Interviewer: Which surface does this nanobody cover on its target, a protein-tyrosine-phosphatase from Halieaceae?

The target sequence is MMWFRPELRVLFVCTANVCRSPLAEAMLRHRLRAMGLGRRVQVRSAGTRVGQRGRRPDPRVVKVAGEAGVSLGRIRAAPLVPDMLANSDYVLVMDRGHLSDITVLMGDAPVPESVRLLGEYVSAETAEADIADPYFGHLEGFVEVFSQIDRALDGLVPDLQQRLRGSGLAL

The starting nanobody is QVQLQESGGGLVQAGGSLRLSCAASGSIRVWIKLTWYRQAPGKQREWVATMYWSGRTKYASSVEGRFTLSRDNAKNTVYLQMNSLKPEDTAVYYCNLELVEAEYWGQGTQVTVSS

Co-folded model of the target and the binder:
């Protein structure tokens, strides 16, 4: 029996895994399906401080994504654990606070080079900007987060394609 | 408690090469980015190149194709290989290291490209 496994694994990380990271997960998955890459790249998300696992995405995120034709589907809040870092080719954090949380999570172990700010994929020298938590703001904040993620994915997707083209036989 | 030390500057003829080093001392678990800037006399400091923790690099258009970033993690050092140098590249080169909660600057190293 032949089984398929993804060639690349992408993990988005924010604090509670109900706003920014599930949105990024859904947006990248949507793009990858449109490109025929949905089985080659696994996309997941997790939170550095998930209080209640299994929470659904924030309704405002669902609304903003839905207006762009992006479904959050079955995404549910999951706590970030070290095995997820070890098993991911990309660990994309929304802001530098998440990077700090990962440093604490790792204890004395080194932080993998796979851990990156998502904003580094926005073009030009402004690419490292944090993607702020929209939770306490108005709907416009969620629209802005969508736009920021969308711009970052414009840079991330070519990087994924490059990695896939350089991918030889596994083993 | 991080200190940065640039080295590798000097005088070189146009068309020549230099390799700058930015060595970081202290305990560094993770950083956001390391950036090279340069400043010529009477001019504003300009961005040259950036390396992120991930190893991803970006270059100013004026140096792209001629300058290359690399690093040696065992030595906590980032290198700027500068090829095909032009008189316009003459400047003091500074490295900047951004951590989560702090930013550090080196003292600079002079690069002089003669015609």
């Amino acid at each position: 029996m032949m089984w398929f496994r993804p060639e690349l694994r992408v993990l988005f990380v924010c604090t509670a895994n109900v706003c920014r990271s599930p949105l990024a997960e859904a947006m990248l998955r949507h793009r990858l399906r449109a490109m025929g890459l949905g089985r080659r790249v696994q996309v997941r998300s997790a939170g550095t401080r998930v209080g209640q696992r299994g929470r659904r995405p924030d309704p405002r995120v669902v609304k903003v994504a839905g207006e762009a034709g992006v479904s959050l589907g079955r995404i549910r809040a999951a706590p970030l654990v070290p095995d997820m870092l070890a098993n991911s080719d990309y660990v994309l954090v929304m802001d530098r606070g998440h990077l700090s949380d990962i440093t604490v999570l790792m204890g004395d172990a080194p932080v993998p080079e796979s851990v990156r700010l998502l904003g580094e994929y926005v073009s030009a020298e402004t690419a490292e900007a944090d993607i702020a938590d929209p939770y306490f703001g108005h709907l416009e904040g969620f629209v802005e987060v969508f736009s920021q993620i969308d711009r970052a994915l414009d840079g991330l997707v070519p990087d994924l394609q490059q990695r896939l083209r350089g991918s030889g036989l596994a083993l | 408690q991080v200190q940065l030390q640039e080295s590798g500057g000097g005088l070189v003829q146009a068309g020549g090469s230099l390799r700058l080093s930015c060595a970081a001392s202290g305990s560094i678990r993770v950083w956001i980015k390391l950036t090279w800037y340069r400043q010529a006399p009477g001019k504003q400091r300009e961005w040259v190149a950036t390396m992120y923790w991930s190893g991803r690099t970006k270059y100013a258009s004026s140096v792209e194709g001629r300058f290359t970033l690399s690093r040696d993690n065992a030595k906590n050092t980032v290198y700027l290989q500068m090829n095909s140098l032009k008189p316009e590249d003459t400047a003091v080169y500074y490295c900047n290291l951004e951590l989560v909660e702090a930013e550090y600057w080196g003292q600079g190293t002079q690069v002089t490209v003669s015609s």

Designer: It covers a helix bearing Arg96 and Leu99, a loop and strand from Val111 to Leu117, and an acidic stretch from Glu120 onward. Numbering is sequential along each chain, with no antibody scheme. Every structure and binding outcome here comes from prediction, not measurement.

Interviewer: With that design as our template, does S54L in CDR2 favour or disfavour binding?

Designer: It strongly disfavours predicted binding. Ser54 rests against the target's Arg116 and hydrogen-bonds to Glu120, whereas the mutant has no reliable docking position. Leucine cannot make that bond and probably suits those charged neighbours poorly.

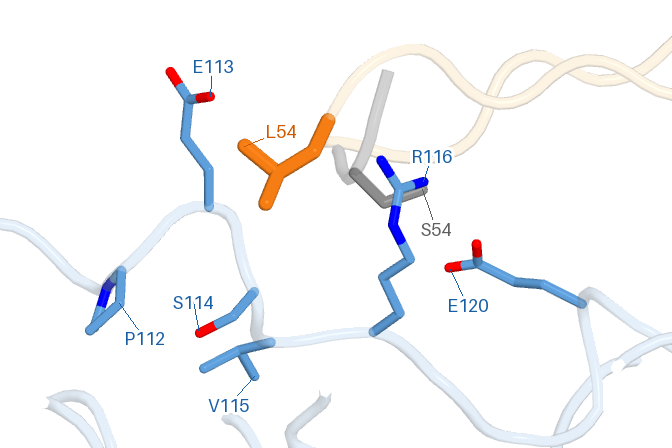
S54L near target Arg116 and Glu120, with the old side chain gray, the new one orange and target residues blue. The close-ups each come from a single predicted structure, whose polar contacts are dashed; the text goes by what most predictions agree on, which may be fewer bonds.

Interviewer: Is binding gained or reduced with W53H, next door?

Designer: Neither; it is predicted to stay about the same. Both rings only graze the target's Val111, Pro112, Glu113 and Val115, so the template keeps Trp53.

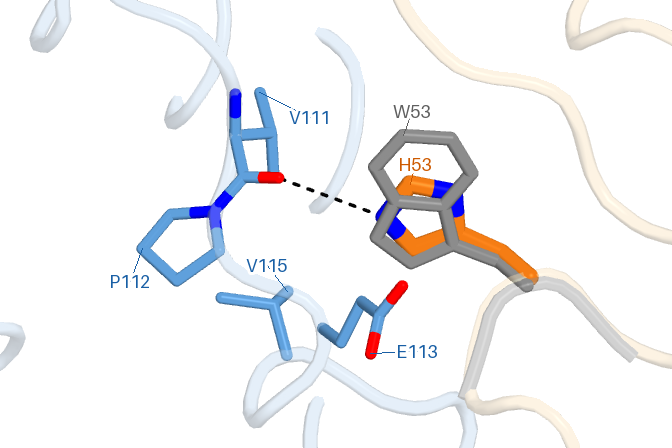
W53H beside target Val111, Pro112, Glu113 and Val115.

Interviewer: Is S54R a gain-of-affinity mutation?

Designer: No, predicted affinity is essentially unchanged. Arginine gives up serine's bond to Glu120 but hydrogen-bonds to the target backbone between Val111 and Val115 and pairs with Glu113. The binder's Arg71 and Arg56 lose their salt bridges to Glu113 and Asp159, so gains and losses may cancel.

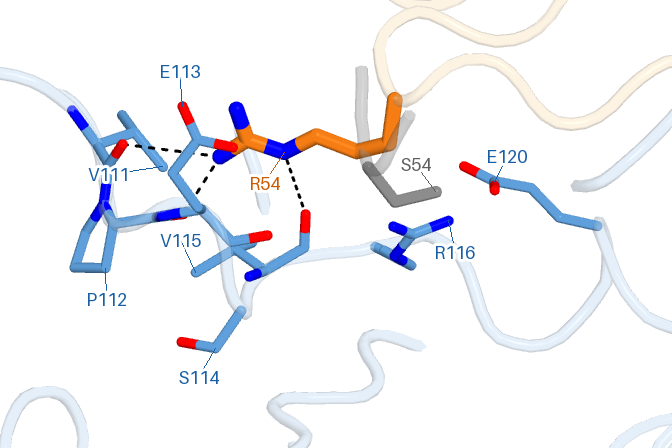
S54R with target Val111 through Arg116 and Glu120.

Interviewer: Does S54G/L99F, in CDR2 and CDR3, loosen the binder's hold?

Designer: Yes, the modelled hold is weaker, and no dependable arrangement emerges. Glycine removes the hydroxyl that bonds to Glu120, while phenylalanine replaces a binder leucine that only brushes the target's Arg96. Either mutation could be responsible.

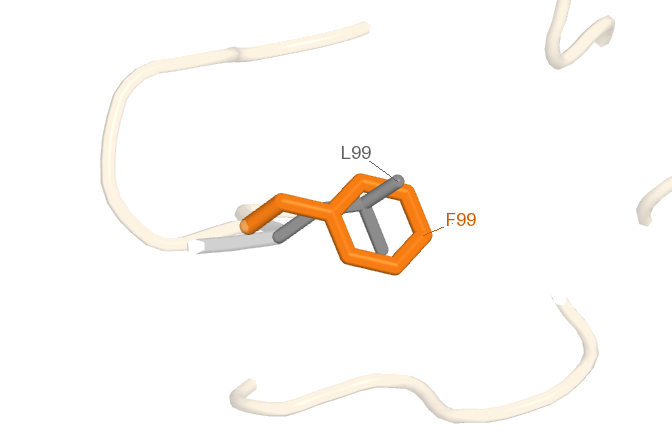
L99F laid onto the template's pose, with no target residue close enough to draw.

Interviewer: In what direction, if any, does R56H/K58M in CDR2 move binding?

Designer: Sharply downward in the prediction, with no trustworthy placement. Arg56 lies against the target's Glu120 and Tyr121 and pairs with Asp159; Lys58 hydrogen-bonds to the backbone of Glu120, Val122 and Ala124. Removing both positive charges beside an acidic surface plausibly hurts, though their shares can't be separated.

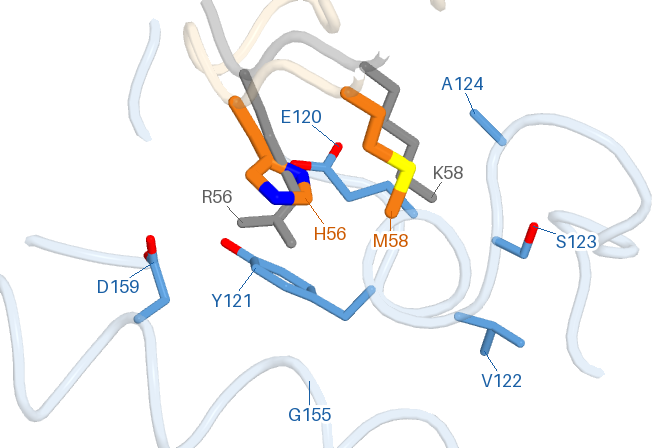
R56H/K58M with target Glu120 through Ala124 and Asp159.

Interviewer: Would the S54H/K58H mutant bind less well than the template?

Designer: No, it is expected to bind about as well. His54 still leans on the target's Arg116, without the Glu120 bond. His58 keeps a bond to Glu120's backbone, drops the others and touches Ser123. These polar replacements seem tolerable together, but the template stays.

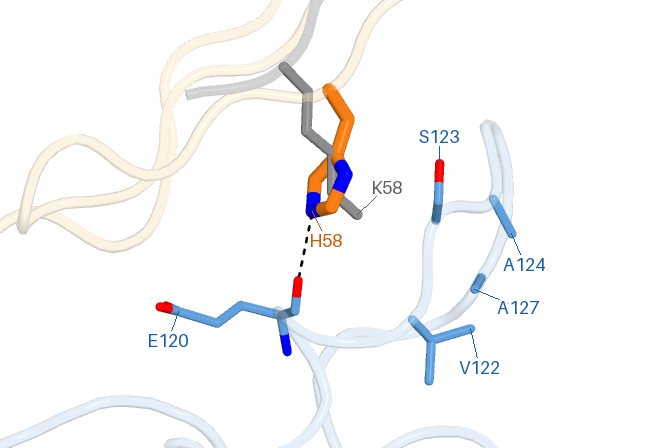
K58H near target Glu120, Val122, Ser123 and Ala124.

Interviewer: Does A102G/E103D in CDR3 favour or disfavour binding?

Designer: It favours predicted binding, and this mutant becomes the template. Neither position touches the target steadily before or after, so contacts don't explain the gain. A more flexible glycine and a shorter acid might let the loop settle differently.

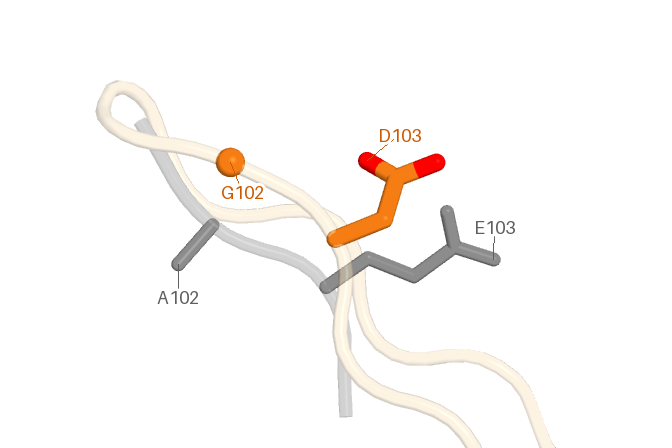
A102G/E103D, with no target residue close enough to draw.

Interviewer: Is binding gained or reduced with Y52K in CDR2?

Designer: Neither, by prediction. Lysine lies against the target's Glu120 as tyrosine does, and its charge yields no salt bridge there. Tyr52 stays.

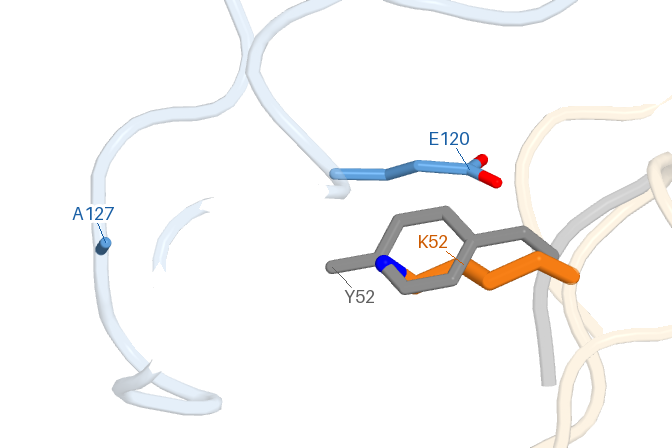
Y52K with target Glu120 and Ala127.

Interviewer: Does I32V in CDR1 raise affinity?

Designer: Yes, predicted affinity improves, and Val32 joins the template. Isoleucine contacts the target's Arg96 and Leu117; valine contacts Arg96 and Leu99. The binder's Lys33 and Thr50 now meet Ala127, and Tyr52 bonds to its backbone, while links to Pro112 and Glu113 go. Trimming one carbon may let the nanobody seat closer to the Ala127 loop.

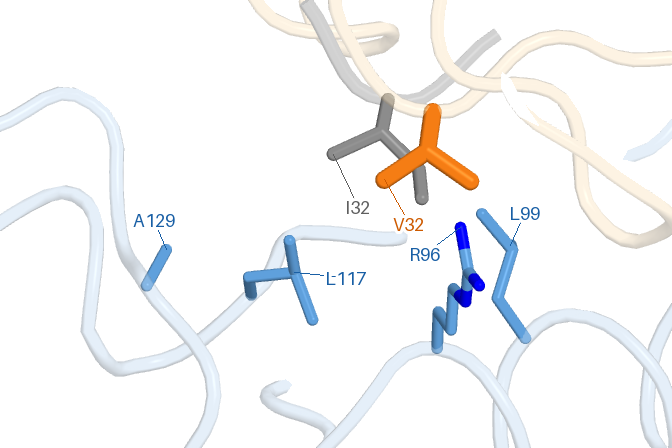
I32V among target Arg96, Leu99, Leu117 and Ala129.

Interviewer: Does E98R in CDR3 weaken the hold?

Designer: Yes, the computed hold is reduced. Glu98 forms a salt bridge with the target's Arg96, and arginine puts a positive charge beside it instead. Repulsion is the likely cost. Contacts with Ala127 and Glu125 also go, and new CDR2 bonds to Pro112 and Glu120 apparently don't compensate.

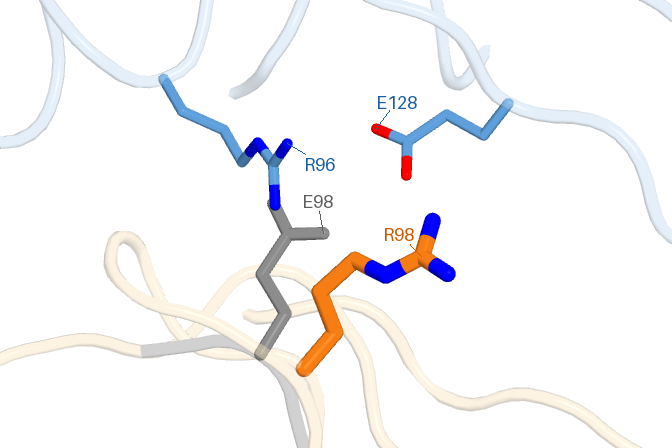
E98R with target Arg96 and Glu128.

Interviewer: Which way, if any, does V30T/L99Q in CDR1 and CDR3 move binding?

Designer: Predicted binding stays put, and so does the template. Val30 nestles against the target's Leu99, Thr103 and Val111, while the more polar threonine only skims the last two. Binder position 99 bonds to Arg96 through its backbone, which glutamine does just as leucine does.

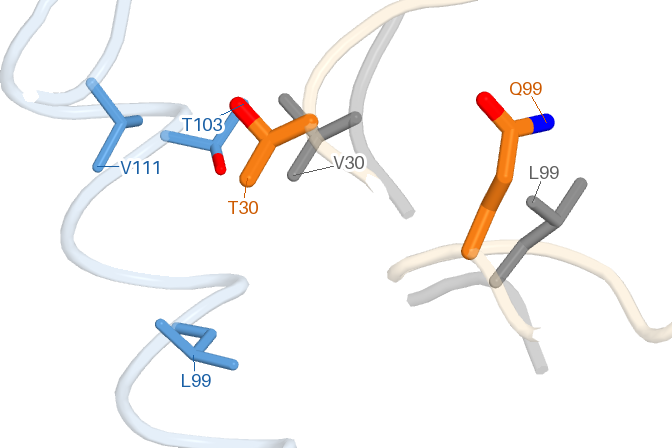
V30T/L99Q with target Leu99, Thr103 and Val111.

Interviewer: Would R56E in CDR2 bind less well than the template?

Designer: Yes, far less well according to the model, which finds no convincing placement. Arg56 lies along the target's Glu120 and Tyr121. Glutamate would bring negative charge toward Glu120 and nearby Asp159, and is probably repelled.

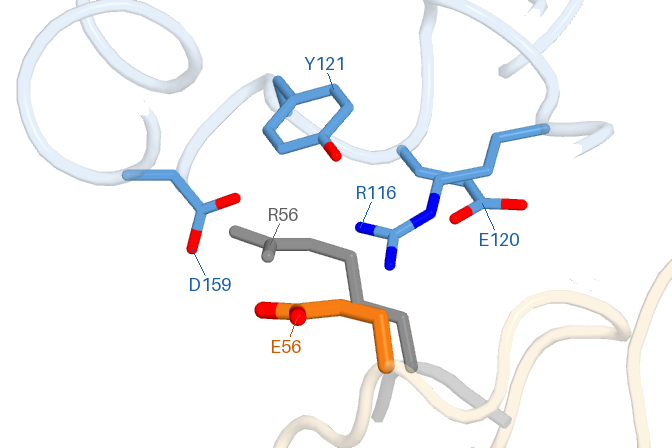
R56E with target Arg116, Glu120, Tyr121 and Asp159.

Interviewer: Does W53R in CDR2 favour or disfavour binding?

Designer: It strongly favours predicted binding and is carried into the template. Tryptophan only grazes the target's Val111, Pro112 and Val115, but arginine hydrogen-bonds to the backbone of each. A long, flexible side chain seems to reach into this loop where the rings do not.

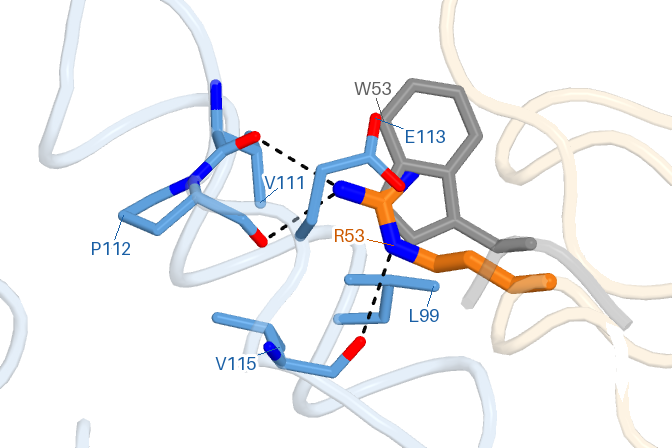
W53R beside target Val111, Pro112, Glu113 and Val115.

Interviewer: Is binding gained or reduced with S54W?

Designer: Greatly reduced, the model predicts. Tryptophan presses against the target's Glu113 and Arg116 but lacks serine's bond to Glu120, and the binder's Arg53 loses its bond to Val115. Since arginine and histidine are tolerated here in earlier mutants, the trouble is probably hydrophobic bulk among charges, more than size alone.

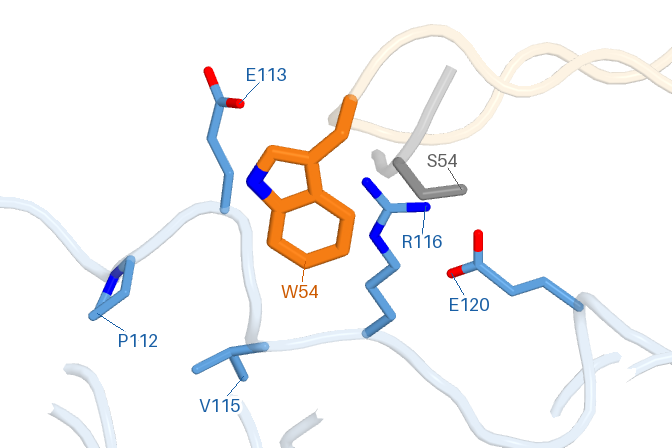
S54W with target Glu113, Val115, Arg116 and Glu120.

Interviewer: Is R53M a gain in affinity?

Designer: No, computed affinity is about the same. Methionine trades arginine's backbone bonds for close contact with the target's Leu99, Val115 and Arg116. That suggests reach and flexibility matter more here than charge. The template keeps Arg53.

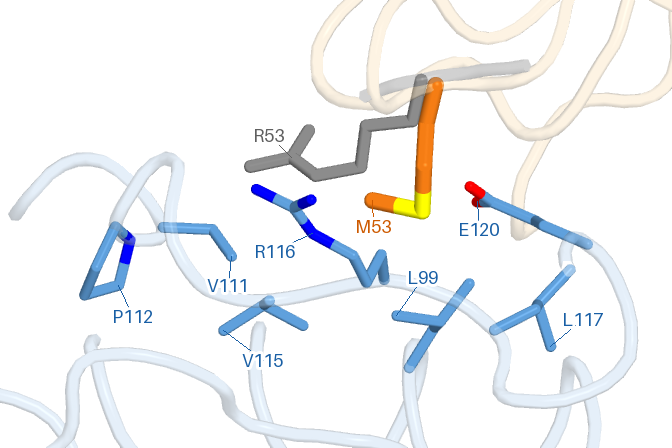
R53M with target Leu99, Val111, Pro112, Val115 and Arg116.

Interviewer: Does Y59W in CDR2 lessen the hold?

Designer: No, the predicted hold is largely unaffected. Tyr59 scarcely reaches the target's Glu125 and tryptophan makes no lasting contact, so little seems at stake. Tyr59 stays.

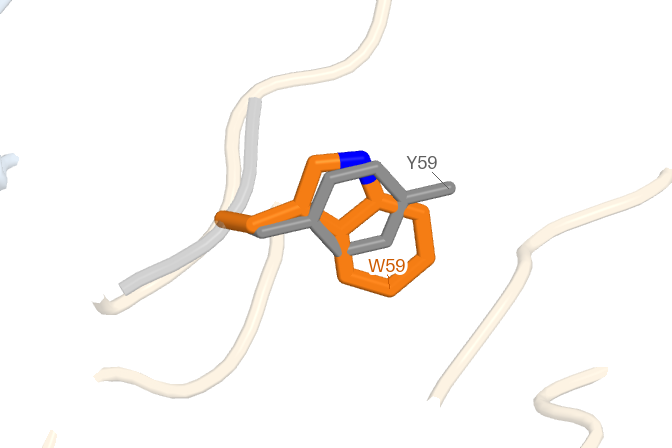
Y59W, with no target residue close enough to draw.

Interviewer: Which design comes out best overall?

Designer: The one carrying I32V/W53R/A102G/E103D. It is predicted to bind far better than the starting nanobody, with a confidently modelled interface.

Its sequence is QVQLQESGGGLVQAGGSLRLSCAASGSIRVWVKLTWYRQAPGKQREWVATMYRSGRTKYASSVEGRFTLSRDNAKNTVYLQMNSLKPEDTAVYYCNLELVEGDYWGQGTQVTVSS

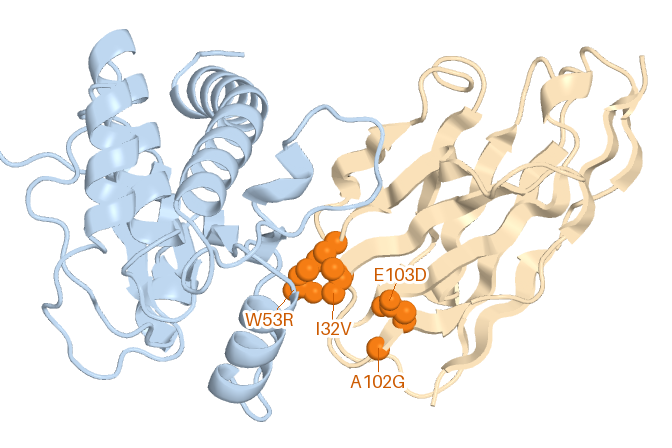
The final complex, with the target pale blue, the binder pale orange and side chains that differ from the start as orange spheres.

Interviewer: What does this target want from a binder?

Designer: In CDR2, the predictions favour a long, flexible arginine or methionine at 53, reaching toward the target's Val115, and a polar residue at 54, where serine bonds to Glu120. They favour keeping Arg56 against Glu120 and Tyr121, with a hydrogen-bond donor such as Lys58 facing the adjoining target backbone.

Around the target's Arg96, they favour the compact Val32 and an acid at binder position 98. The binder's Asp103 also pairs with Arg96 in the final model, though that mutation is never assessed apart from A102G. The binder's Val30 and Val100 cover the target's Leu99, while its Lys33, Thr35, Trp47, Thr50 and Tyr52 surround Ala127.

The changes to avoid, on these predictions, are leucine or tryptophan at 54, reversing the charge at 56 or 98, and removing the positive charges at 56 and 58 together.